Q: A tryptophan lies on a strand of this site, on a SnoaL-like protein from Rhodococcus. The target sequence is: MTDTTNLEGTDVAAAIERYVRFWNSGDNELLIRDTWSDDVEYCAPVGVLGGPGALVDFRKQFGEHMRGYEFRLRGEPDVHHDRARVVWELITPDADPFATGTDILVMDDRGRVRGVTTFLDRAPDGVDPHAHH

The starting minibinder, 76 residues long, is: SLFKRYKDYTPEQKKELRAALKKVYDRLKEKQRKKGEKEGKSPEEVLEEVRSMLYGLSYFTPPAVHDALMEMLEEQ

Predicted starting complex, target first:
Amino acid sequence: MTDTTNLEGTDVAAAIERYVRFWNSGDNELLIRDTWSDDVEYCAPVGVLGGPGALVDFRKQFGEHMRGYEFRLRGEPDVHHDRARVVWELITPDADPFATGTDILVMDDRGRVRGVTTFLDRAPDGVDPHAHH
Amino acid sequence: SLFKRYKDYTPEQKKELRAALKKVYDRLKEKQRKKGEKEGKSPEEVLEEVRSMLYGLSYFTPPAVHDALMEMLEEQ
Repeated sequence: MTDTTNLEGTDVAAAIERYVRFWNSGDNELLIRDTWSDDVEYCAPVGVLGGPGALVDFRKQFGEHMRGYEFRLRGEPDVHHDRARVVWELITPDADPFATGTDILVMDDRGRVRGVTTFLDRAPDGVDPHAHH
Repeated sequence: SLFKRYKDYTPEQKKELRAALKKVYDRLKEKQRKKGEKEGKSPEEVLEEVRSMLYGLSYFTPPAVHDALMEMLEEQ
């Protein structure tokens, strides 16, 4: 029954909430420490990033080019054990949908994210008929 | 193939990928032009928005596509 990866549902919900805040605001050192395990691996189509520092750098680059965009959850996360499937949206500064995707999160026994696999589900209209299908 | 970089594509593969990306770029430009016209945005503002959208999208593409997008955006 009990093991080092047995998290309560509220701990996972809090981890997901910090995850969303990181992408939207990101600069708070306590938020960074509490969101990411030291050994986190973030796996995206463009590449794989390791460690919180790389994620902070990625967020800075992403935010520079995507200024004013907002990362939002779409529906309720789907959670079991130390894993969550999170469906998200990116919203433009004009409040228009830009993209949707799905992240698989893996938490450590402290409720920090230690693994992410992210997938783009839907790109912007006008971008997608060949890249998405 | 997985994780191939754009520089390692054959000339024909590069040509095919660039043509596909140009179609995406042209479609997005036209969509954003219509939206920007309705919102009173200048053509320059619209183009900058399109570039931001493509740059952001590049992070959700494999490395070779990302490389090609960056090259195309630098030429524009």

How should I read the results?

A: Every structure and outcome here is a model's prediction, untested by experiment. Swaps are always in the binder, and each round is compared with the running best.

Q: The first round makes E39->K, Y55->L and P63->K. E39 sits near the like-charged target D94 and D96, Y55 rests on target H65, and P63 grazes target P45 and V46. What happens?

A: Predicted affinity decreases sharply, and no reliable pose emerges. Any relief of charge repulsion seems outweighed by the other changes.

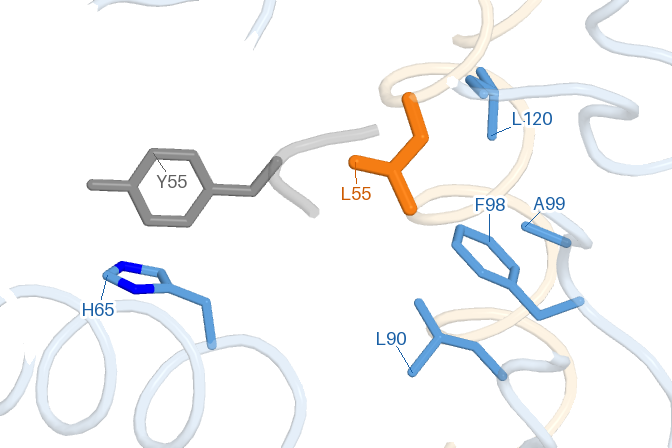
Y55->L is overlaid on the earlier pose near target H65 and F98, with the old side chain gray, the new one orange and target residues blue. Throughout, dashed lines are the polar contacts of just the one model drawn; a bond that most other predictions lack is treated as absent in the text.

Q: What about K23->W, K31->L and P63->Y? In helix 1, K23 has no steady contact and K31 brushes target D125; in helix 3, P63 grazes target P45 and V46.

A: The variant comes out far behind in the prediction, with no dependable placement. Proline's rigidity may help shape the start of helix 3.

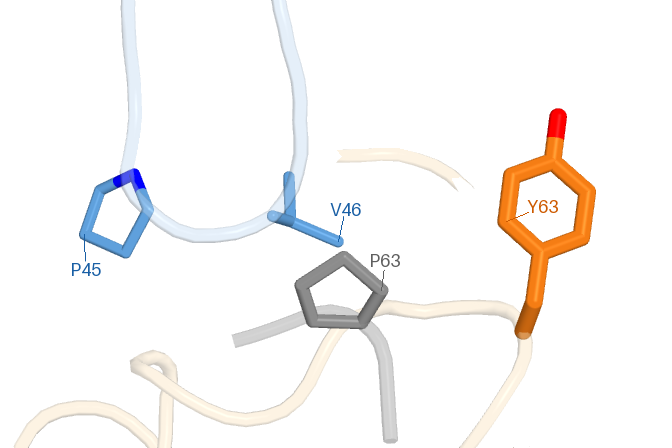
P63->Y is overlaid on the earlier pose beside target P45 and V46.

Q: And V24->Y, K31->H and Y55->N? V24 leans on target V127, K31 brushes target D125, and Y55 meets target H65.

A: The predicted effect is negative and the pose uncertain. Asparagine may be a poor substitute for a ring against histidine.

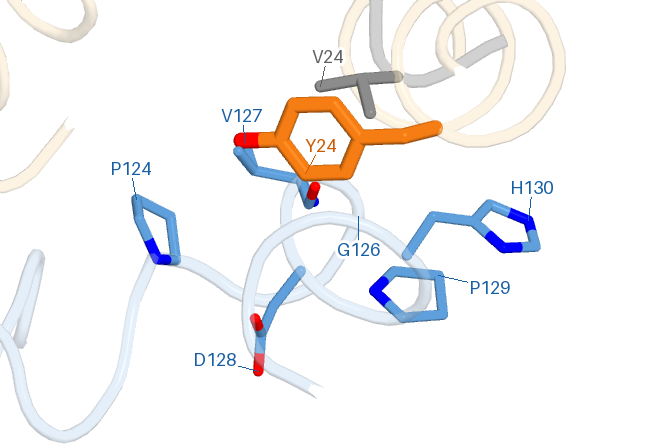
V24->Y is overlaid on the earlier pose near target V127 and P129.

Q: Next come R27->V, Y55->R and T61->F. R27 touches target G126, Y55 meets target H65, and loop residue T61 shares a backbone hydrogen bond with target V46.

A: Predicted affinity is about unchanged. F61 keeps that bond and reaches target V127 and P129, R55 still meets target H65, and V27 only skims target G126. Losses elsewhere, including binder K35's salt bridge to target D96, may offset the gains. The swaps are not kept.

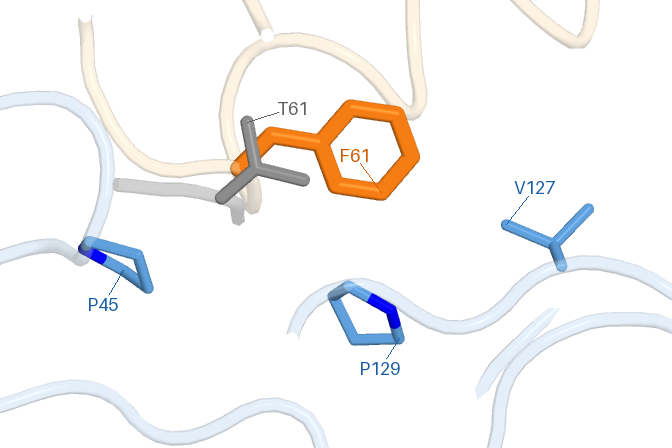
T61->F is shown with target P45, V127 and P129.

Q: How do E39->Y, S52->T and P62->Y fare? E39 faces target D94 and D96, S52 hydrogen-bonds to target H65's backbone, and P62 grazes target P45.

A: They come out roughly level in the prediction and are set aside. Y39 has no steady partner, T52 meets target M66, and Y62 reaches target H130. With the serine's bond gone, this looks like an even trade.

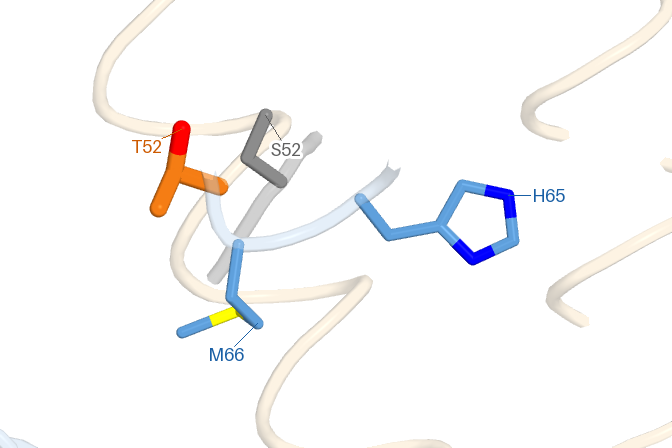
S52->T appears beside target H65 and M66.

Q: Helix 2 then takes E49->V, S52->I and Y59->E. E49 is near target D94, S52 bonds to target H65, and Y59 lies against target V46, F58 and F62.

A: This design is less likely to bind, by the model, and has no settled pose. A carboxylate probably suits that greasy patch poorly.

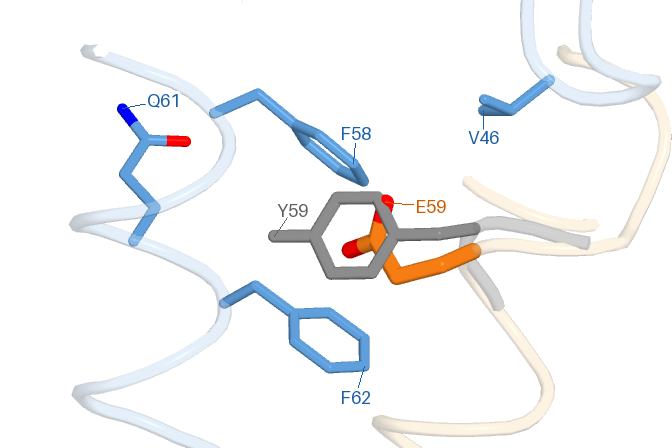
Y59->E is shown among target V46, F58, Q61 and F62.

Q: What of E39->F, P63->S and H66->F? E39 neighbours target D94 and D96, P63 grazes target P45 and V46, and H66 rests on target V46.

A: The predicted effect is strongly negative, with no trustworthy pose. Losing the proline is again a suspect, though never tested alone.

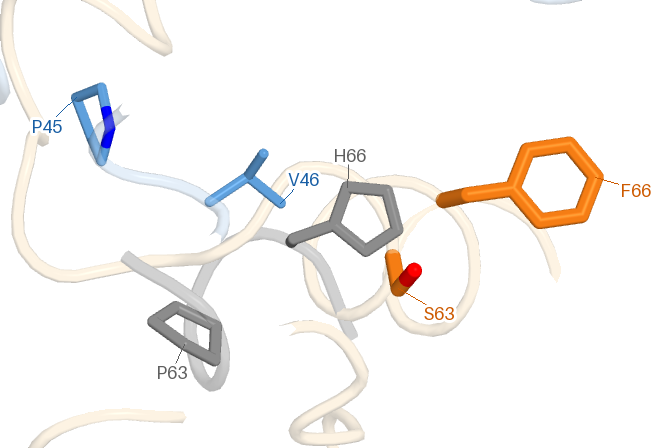
P63->S and H66->F are overlaid on the earlier pose by target P45 and V46.

Q: And R27->K, G56->A and L57->E? R27 touches target G126, G56 scarcely reaches target F62 and M66, and L57 presses on target V127.

A: Predicted affinity decreases, and the placement is unclear. Putting a charge against the target's valine is a plausible cause.

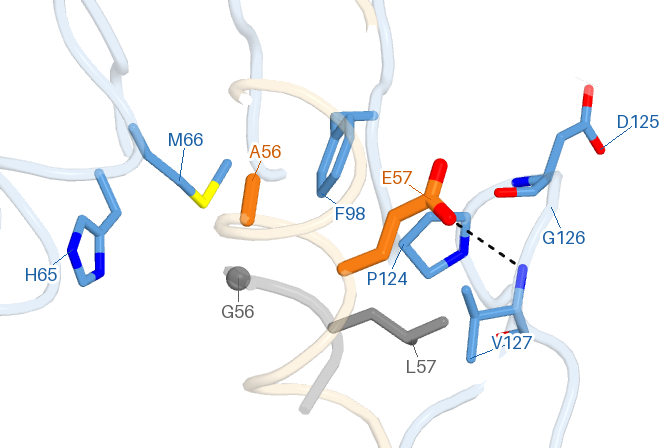
L57->E and G56->A appear with target M66, P124 and V127.

Q: Now E49->R, G56->F and L57->V. E49 faces the like charge of target D94, G56 skims target F62 and M66, and L57 meets target V127.

A: This comes out far ahead in the prediction and becomes the running best. The pose shifts, and F56 nestles among target F62, M66, W88, L90, F98, A99, L120 and P124. R49 forms a salt bridge with target D94, while V57 touches target P124, V127 and P129. Filling a hydrophobic pocket and turning repulsion into attraction probably both help, but their shares cannot be separated.

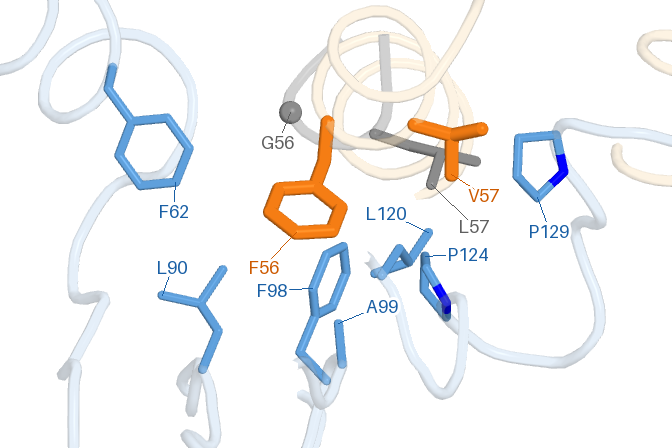
G56->F and L57->V are shown with target F62, L90, F98 and P124.

Q: On that background come L28->M, F56->Y and F60->W. L28 touches target V127, F56 occupies the pocket, and F60 contacts target P45, W88, T118, F119 and L120.

A: The modelled interface deteriorates greatly, leaving no reliable pose. A buried hydroxyl or a larger ring may be hard to accommodate.

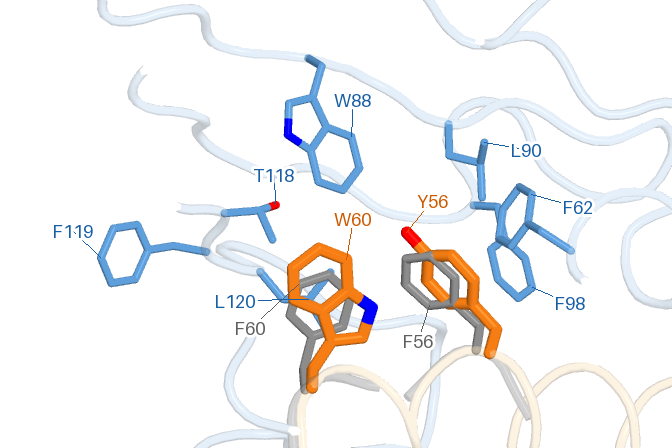
F56->Y and F60->W appear among target F62, W88 and L120.

Q: What about Q32->E, R49->L and F60->L? Q32 hydrogen-bonds to target D125, R49 pairs with target D94, and F60 sits against target W88 and its neighbours.

A: Predicted affinity decreases steeply. In a shifted pose, E32 has no steady contact, L49 merely brushes target Y69, and L60 keeps only target L120. Lost polar links and thinner packing likely both matter.

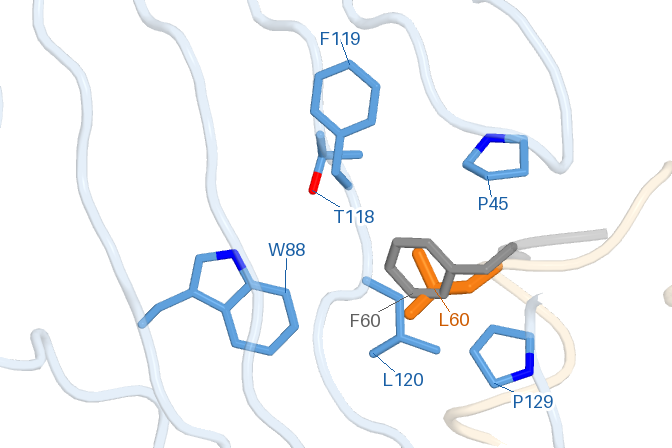
F60->L is shown with target P45, W88 and L120.

Q: Then S52->R, Y59->L and D67->E? S52 bonds to target H65's backbone, Y59 touches target V46 and F58 with a backbone bond to the former, and D67 has no steady partner.

A: The modelled interface improves, making this the running best. R52 lies along target M66 and F98 and forms a salt bridge with target D94, which binder K41 releases. L59 keeps the backbone bond and contacts target F58 and F62; E67 stays unengaged. Arginine's long stem and charged tip may suit this mixed surface, though the leucine could also contribute.

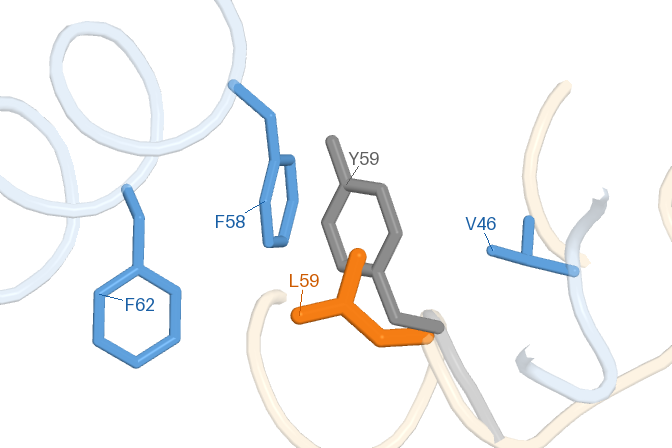
Y59->L appears beside target V46, F58 and F62.

Q: From there, L28->F, F56->L and L59->A. L28 touches target V127, F56 fills the pocket, and L59 meets target V46, F58 and F62.

A: The design is much less likely to bind, by the model. F28 retains target V127, but L56 loses target W88, A99 and L120, and A59 makes only glancing contacts. The smaller side chains probably leave the site underfilled.

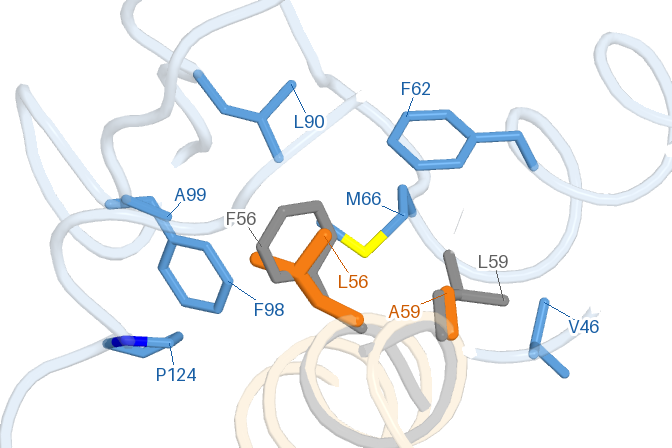
F56->L and L59->A are shown with target V46, F62, L90 and F98.

Q: And F56->E, V57->R and L59->V? F56 is in the pocket, V57 lies on target P124, V127 and P129, and L59 on target F58 and F62.

A: They fall far behind in the prediction, without a dependable pose. Burying charges against nonpolar surfaces is likely costly.

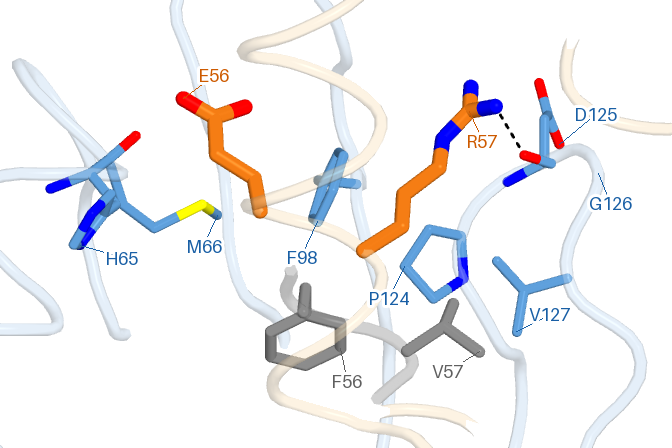
F56->E and V57->R appear near target M66, F98, P124 and V127.

Q: How about K35->E, F56->L and F60->R? K35 now pairs with target D125, and both phenylalanines touch target W88 and L120.

A: The predicted effect is heavily negative, and the pose unresolved. Reversing a paired charge while removing both rings could explain it.

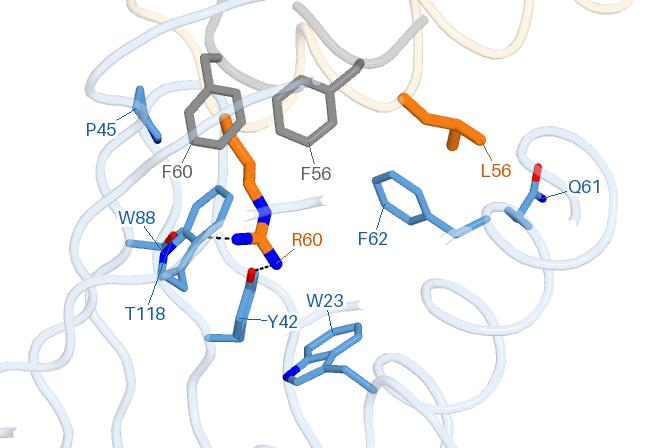
F60->R and F56->L are shown with target P45, F62, W88 and T118.

Q: What follows from F56->Y, V57->I and L59->E? F56 holds the pocket, V57 the target loop around V127, and L59 target F58 and F62.

A: There is a large decrease in predicted affinity, with no clear placement. Polar groups on hydrophobic surfaces are again a likely cause.

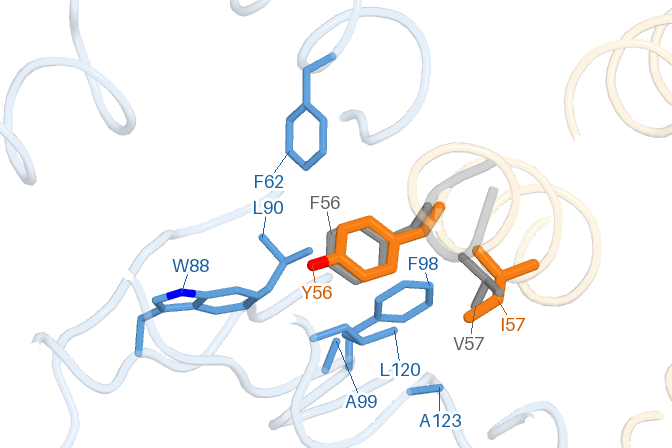
F56->Y and V57->I appear among target F62, W88, F98 and L120.

Q: And L54->W, Y55->W and F56->W? L54 grazes target V127, Y55 hydrogen-bonds to target Q61 and touches target F62, H65 and M66, and F56 fills the pocket.

A: The modelled interface deteriorates markedly. W54 has no steady contact, W55 gains target F58 but loses the hydrogen bond, and W56 keeps most pocket contacts. The contacts alone do not explain so large a drop.

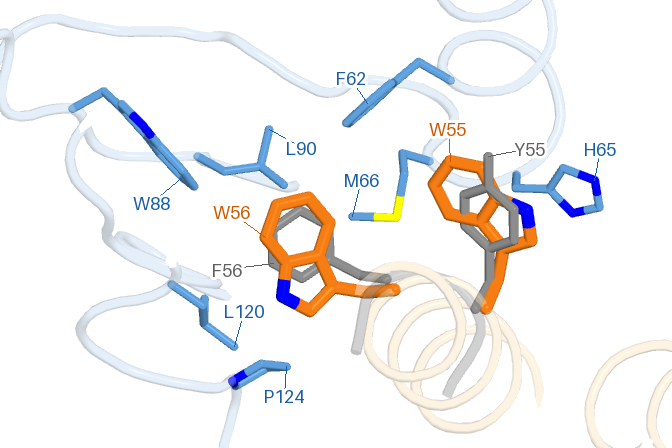
F56->W and Y55->W are shown with target F62, H65, M66 and W88.

Q: Which design is best overall?

A: The one carrying E49->R, S52->R, G56->F, L57->V, Y59->L and D67->E, which comes out far ahead of the start in the prediction, with a confidently modelled interface.

Its sequence is: SLFKRYKDYTPEQKKELRAALKKVYDRLKEKQRKKGEKEGKSPEEVLERVRRMLYFVSLFTPPAVHEALMEMLEEQ

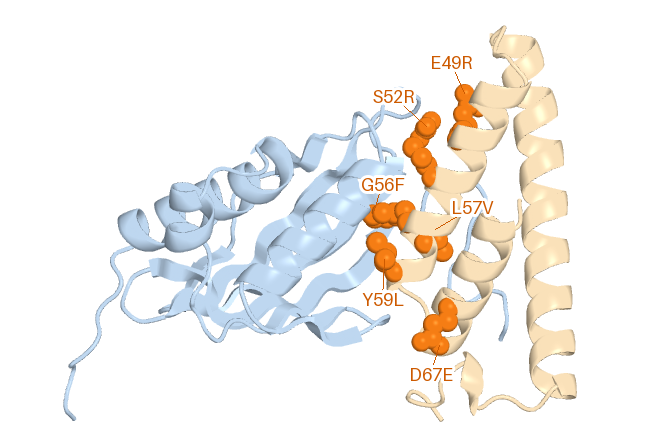
The final complex shows the target in pale blue and the binder in pale orange, with side chains that differ from the start as orange spheres.

Q: So what does this target want from a binder?

A: The predictions favor a hydrophobic face on helix 2, with binder F56 and F60 against target W88 and L120. Around them, binder V57 meets the target loop at V127, binder L59 covers target F58 and F62, and binder Y55 bonds to target Q61. The binder's backbone at 59 and 61 bonds to target V46. At the rim they favor positive charge: binder R49 and R52 for target D94, and binder K31 and K35 for target D125.

They disfavor charges at binder positions 56, 57, 59 and 60, smaller or larger replacements for either phenylalanine, and losing binder P63. Because the swaps come in groups, each preference remains an inference.